# A minibinder on the helical surface of YoeB

The surface that this binder covers on YoeB, a toxin from Clostridia, is formed by two helical stretches and their adjoining loops. One side is rich in charged side chains, mostly lysine and arginine, while the other mixes nonpolar residues with serine and threonine.

Target sequence: MKLEYENPSVEKHFNDFNLMNRKIGKDLTRTTKKRHDQLKAAVNFSIYLSTGLGKPHPLYGNLKGCYWISITGNVRLVVEPDAENLDPASLKKCDSVIIKGVMDYHGQKHEWLIP

Starting minibinder, 66 residues: QTIAEELSKFDEDGLDILVGYLDEDEEAFYSKFSPESVKKAKEAFKKYKEEGLTVDELLELLEAAQ

Modelled complex:
Amino acid sequence: MKLEYENPSVEKHFNDFNLMNRKIGKDLTRTTKKRHDQLKAAVNFSIYLSTGLGKPHPLYGNLKGCYWISITGNVRLVVEPDAENLDPASLKKCDSVIIKGVMDYHGQKHEWLIP
Amino acid sequence: QTIAEELSKFDEDGLDILVGYLDEDEEAFYSKFSPESVKKAKEAFKKYKEEGLTVDELLELLEAAQ
């Protein structure tokens, strides 16, 4: 799929994995790059979901319309499929995704690691 | 339903990228298939990488392994 980025800070880190490595460490960067490349490999969002890679999970509330994708047990890649809605028919036509960032969460709290 | 069917949904460039990462422990992907087919698929992925097989040759190995 085509990958877009929420803002210039997110784009900068995903275009320079040495910079990402300095910010979040090599282990998180390696898996984040893997998830990024796996999203790029799928021709639409429905195909990505069918793989189960990263146990993608829809989000609600303030992040409604987004999915999180596992990096580690506490760290997630947050993405928004560029689609009208999250219905199966819309996701089969979805060939673009917006990378919103990398989030770390503990219990009910969450913090953006990227941007 | 099979690993070959799942991977056939990708184009050649996407499949090459994906298979490069399936050498790693991706339990969420592998748990959908029988342990026997997973073992054979992992052998096919290693052969693909080590011997420089084409994507078509890899898919043939996966089909034969089902």

The binder's first helix and the loop after it lie against target Ala41 to Val43, Ile47, Ser50 and Thr51. Its second helix crosses target Asp37, the next loop reaches Lys34 and Arg35, and its third helix follows the target from Ser50 to Lys55.

All structures here are models, and each change's effect on binding is computed, not measured. Every trial starts from the parent sequence, meaning the best design so far.

## The first helix and the acidic loop

The first trial puts arginine in place of Glu6 and leucine in place of Lys9. Glu6 hydrogen-bonds to target Ser50, and Lys9 rests against target Ile47. Together the substitutions are predicted to impair binding, and neither is kept. The variant cannot be placed reliably on the target, so its contacts offer no explanation, and the two effects cannot be separated.

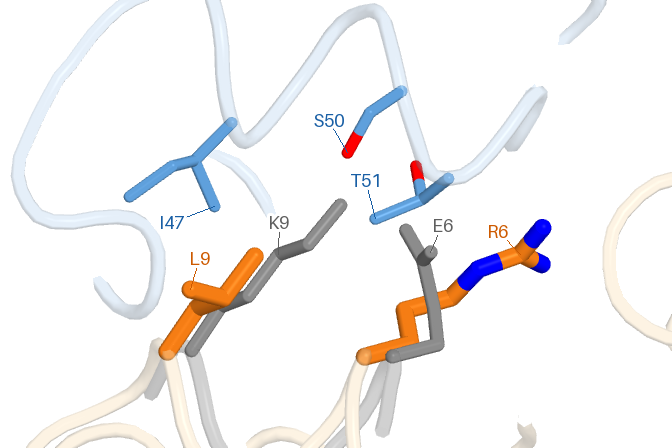
Arginine in place of Glu6 and leucine in place of Lys9, with old side chains gray, new ones orange, and target Ile47, Ser50 and Thr51 blue. Throughout, dashed lines are the polar contacts of just the one model drawn; a bond that most other predictions lack is treated as absent in the text.

Next comes lysine in place of Glu26, a loop residue that forms salt bridges with target Lys34 and Arg35 and leans on Leu53. Predicted affinity is lower, so glutamate stays. The modelled pose is uncertain, but charge reversal probably turns attraction to those two basic residues into repulsion.

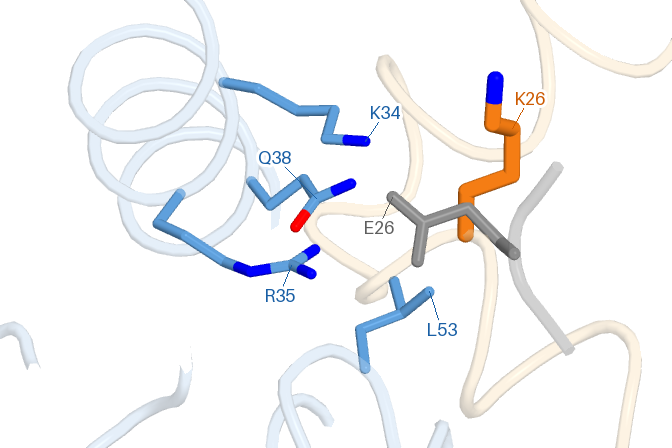
Lysine in place of Glu26, laid onto the parent's pose beside target Lys34, Arg35, Gln38 and Leu53.

## Around target Thr51 and Gln38

In the third helix, glutamine goes in place of Lys32, which hydrogen-bonds to the backbone of target Ser50 and Thr51. The result is a predicted gain, and this becomes the parent sequence. Gln32 keeps the bond to Thr51. Elsewhere, binder Glu26 gains a hydrogen bond to target Gln38, and binder Tyr21 loses one to target Lys33. A neutral amide may suit this spot because it can bond to backbone without the cost of partly burying a charge.

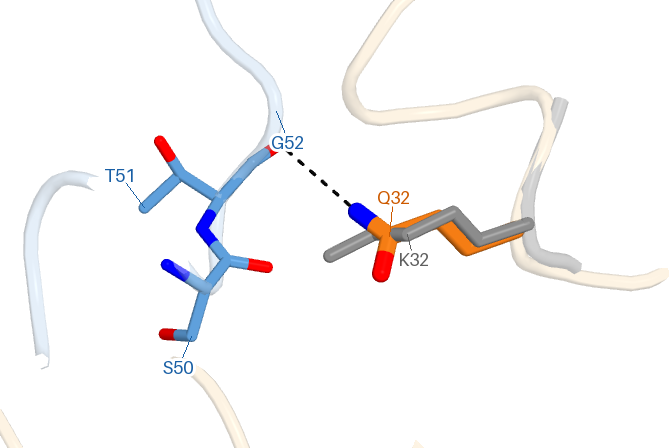
Glutamine in place of Lys32, with target Ser50, Thr51 and Gly52.

The following trial puts isoleucine in place of Leu18, a second-helix residue that only grazes target Gln38, Ala41 and Leu53. Predicted affinity is essentially unchanged, and leucine is retained. Ile18 sits more closely against Gln38 and Ala41, and binder Glu6 gains a hydrogen bond to the backbone of target Thr51, yet these contacts bring no clear benefit.

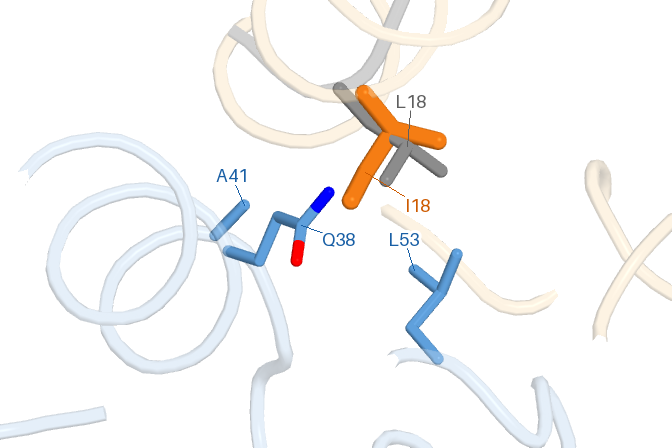
Isoleucine in place of Leu18, with target Gln38, Ala41 and Leu53.

Tyrosine is then tried in place of Glu26, which now bonds to target Gln38 as well as contacting Lys34, Arg35 and Leu53. This variant is expected to be a much weaker binder and is dropped. No dependable pose emerges, but an uncharged ring cannot form the salt bridges, which is the likely cost.

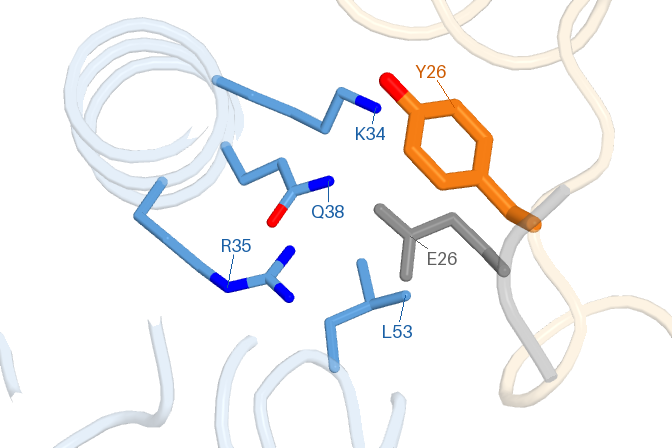
Tyrosine in place of Glu26, with target Lys34, Arg35, Gln38 and Leu53.

Another trial puts tyrosine in place of Leu18, with its faint contacts to target Gln38, Ala41 and Leu53. The predicted loss is large, and the parent stands. The binder's position becomes uncertain, perhaps because the ring is too bulky for the space between the proteins.

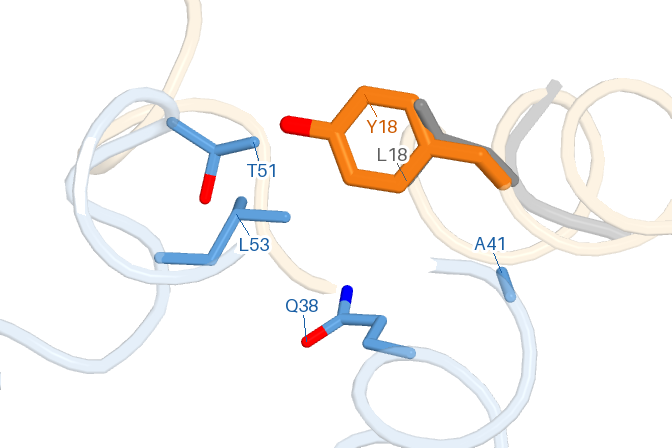
Tyrosine in place of Leu18, laid onto the parent's pose beside target Gln38, Ala41, Thr51 and Leu53.

## The target's loops and their neighbors

Glycine goes in place of Ala28, which touches target Lys55 from the third helix. This is predicted to improve binding and is carried forward. Gly28 only brushes target Thr51, Gly52 and Lys55, but binder Glu27 gains a salt bridge to Lys55, and binder Glu6 a hydrogen bond to the Thr51 backbone. Glycine usually destabilizes helices, but here removing a methyl group may let the neighbors settle more favorably.

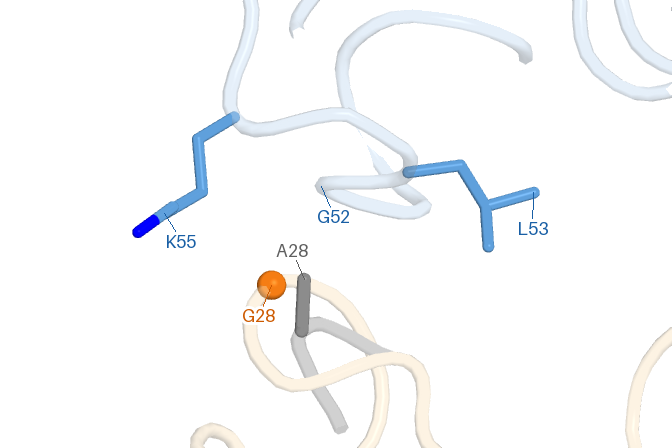
Glycine in place of Ala28, with target Gly52, Leu53 and Lys55.

The next trial combines aspartate in place of Glu6 with leucine in place of Phe10. Glu6 bonds to target Ser50 and the Thr51 backbone, while Phe10 nestles among target Ala41, Ala42, Ile47 and Thr51. Predicted affinity is far lower, and both are discarded. There is no trustworthy pose to inspect. Leucine may underfill the ring's site, or aspartate may fall short of its partners, and this trial cannot distinguish the two.

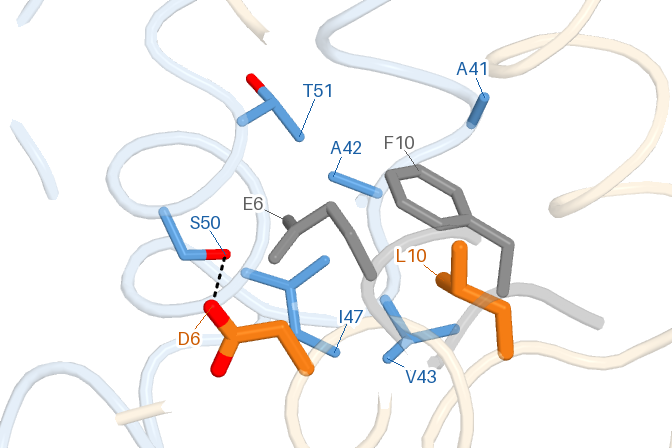
Aspartate in place of Glu6 and leucine in place of Phe10, with target Ala41, Ala42, Val43, Ile47, Ser50 and Thr51.

Tryptophan in place of Glu26 changes the side chain that pairs with target Lys34 and Arg35 beside Leu53. A large predicted loss follows, leaving the parent as it is. The pose is unresolved, but added nonpolar surface apparently cannot stand in for the negative charge.

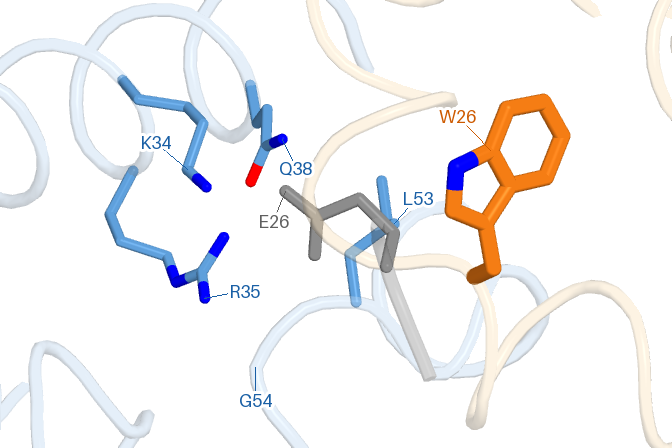
Tryptophan in place of Glu26, with target Lys34, Arg35, Gln38, Leu53 and Gly54.

Aspartate in place of Glu26 alters the same partner of target Lys34, Arg35 and Leu53. Predicted affinity is about the same, and the parent keeps glutamate. The shorter Asp26 loses the bridge to Lys34 but holds on to Arg35 and Leu53, suggesting that charge matters more here than exact reach.

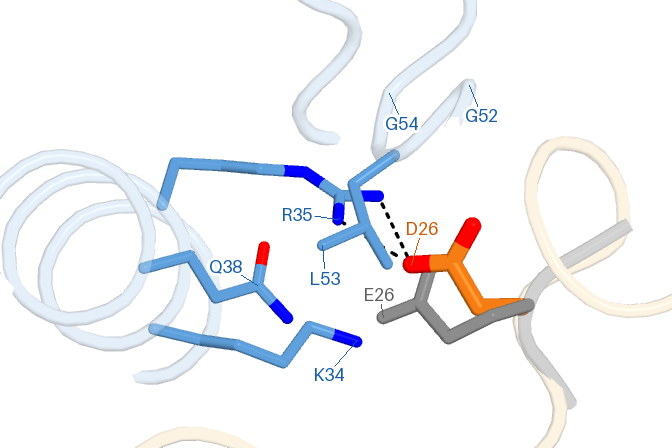
Aspartate in place of Glu26, with target residues including Lys34, Arg35, Gln38 and Leu53.

## The hydroxyl-bearing edge and the basic residues

Isoleucine now goes in place of Glu6, which lies against target Ser50 and hydrogen-bonds to it and to the Thr51 backbone. The variant is expected to be a stronger binder and becomes the parent sequence. Ile6 gives up both bonds and rests on Thr51. Exposed hydrogen bonds compete with water, so nonpolar contact with threonine may be worth more.

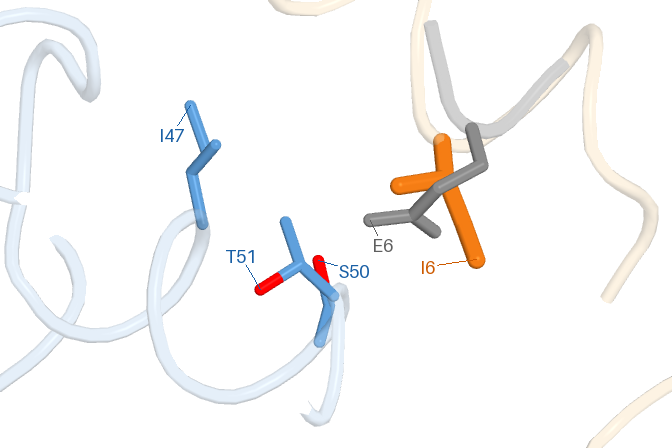
Isoleucine in place of Glu6, with target Ile47, Ser50 and Thr51.

On this parent, tyrosine is again tried in place of Glu26, still bridging target Lys34 and Arg35 and touching Leu53. It is predicted to impair binding severely and is rejected. Tyr26 makes no lasting contact with the target, which supports the inference that this position needs an acid.

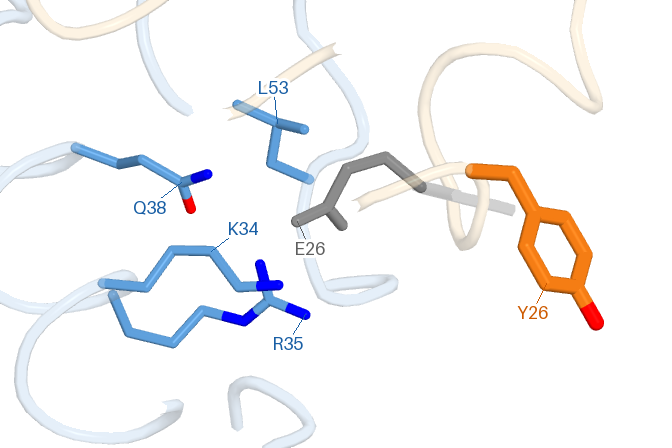
Tyrosine in place of Glu26, beside target Lys34, Arg35, Gln38 and Leu53.

A paired trial puts glutamine in place of Lys9 and proline in place of Glu27. Lys9 touches target Ile47, while Glu27 lies along target Lys55 and forms a salt bridge with it. Predicted affinity is higher, and both substitutions are kept. Gln9 still meets Ile47 and Pro27 still meets Lys55, without the salt bridge, so the contacts do not explain the gain. Proline may steady the start of the third helix, or removing lysine may ease repulsion from a basic surface, but neither effect is isolated.

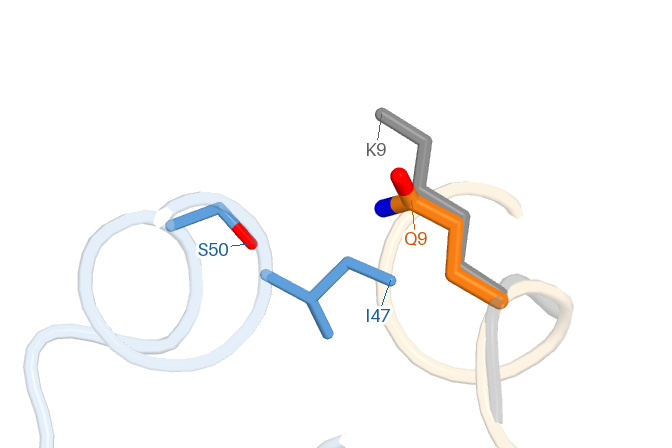
Glutamine in place of Lys9, with target Ile47 and Ser50.

## The binder's second helix

Arginine goes in place of Tyr21, which lies across target Lys34 and Asp37 and hydrogen-bonds to the latter. The outcome is a large predicted loss, so tyrosine remains. Arg21 touches both residues, forms a salt bridge with Asp37 and makes a backbone hydrogen bond to target Gln38, but its charge sits near target Lys33. Binder Leu18 gains contact with Gln38, and salt bridges to target Arg30 and Lys34 pass from binder Glu24 to Asp23. Repulsion and loss of the ring probably outweigh the new bonds.

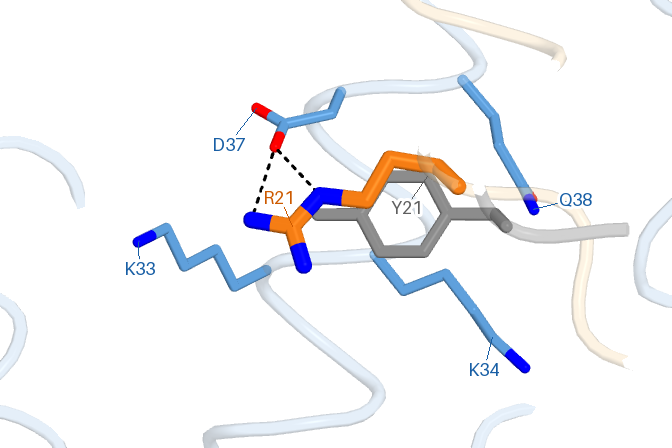
Arginine in place of Tyr21, with target Lys33, Lys34, Asp37 and Gln38.

Threonine is tried in place of Leu18, which now just skims target Gln38 and Leu53. This variant is expected to be a weaker binder and is set aside. Thr18 scarcely reaches target Ala41 and Leu53, and is probably too small and polar for the site.

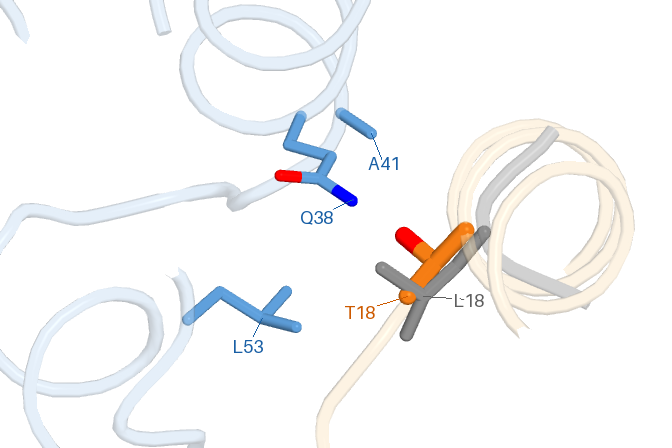
Threonine in place of Leu18, with target Gln38, Ala41 and Leu53.

Isoleucine is then retried in place of Leu18, still in light contact with target Gln38 and Leu53. This time it is predicted to improve binding, and it is adopted. Ile18 fits against target Gln38 and Ala41, and binder Gln9 gains a hydrogen bond to target Ser50. Isoleucine makes the same contacts in its earlier, neutral trial, so its benefit may depend on the intervening substitutions.

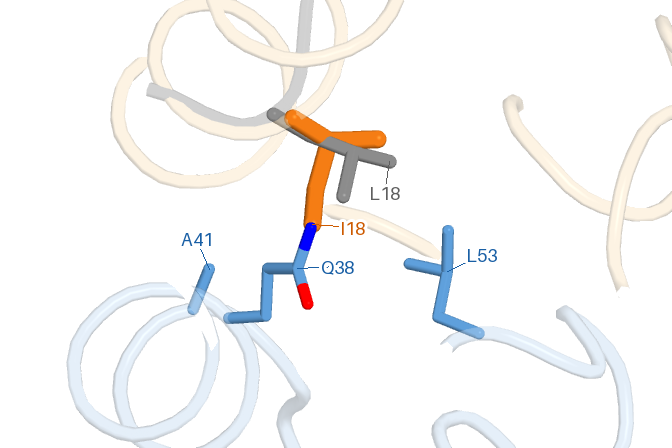
Isoleucine in place of Leu18, beside target Gln38, Ala41 and Leu53.

## The whole interface

The best design carries Ile6, Gln9, Ile18, Pro27, Gly28 and Gln32. Its interface is modelled with confidence, and its predicted affinity is far higher than that of the starting design.

Final sequence: QTIAEILSQFDEDGLDIIVGYLDEDEPGFYSQFSPESVKKAKEAFKKYKEEGLTVDELLELLEAAQ

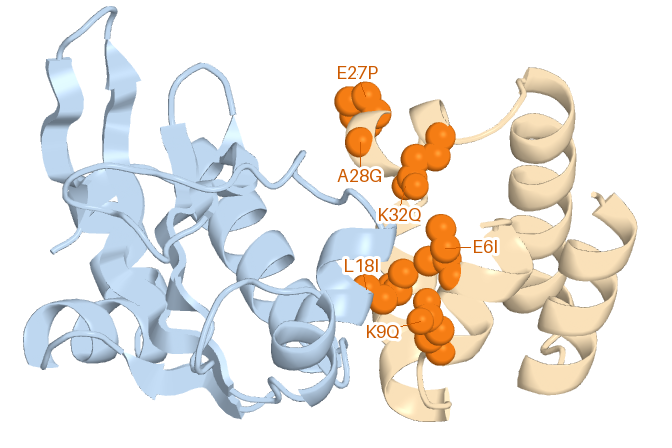
The final complex, with the target pale blue, the binder pale orange, and side chains that differ from the start as orange spheres.

On the charged side, the predictions favor an acid at binder position 26, facing target Lys34 and Arg35. Glutamate and aspartate both serve, whereas lysine, tyrosine and tryptophan are disfavored. Binder Glu24 adds salt bridges to target Arg30 and Lys34, though it is never varied. At binder position 21, over target Lys34 and Asp37, tyrosine is strongly preferred to arginine.

Across the rest of the surface, the predictions favor well-fitted nonpolar side chains: isoleucine at position 6 against target Ser50 and Thr51, and a medium aliphatic residue at 18 against target Gln38 and Ala41, avoiding tyrosine or threonine there. Binder Phe10, Ile17 and Phe29 complete the modelled packing, although none is tested alone. In the third helix, glycine is favored at 28 and glutamine at 32, where it bonds to the backbone of target Ser50 and Thr51. Binder Gln9 and Pro27 are supported only as a pair.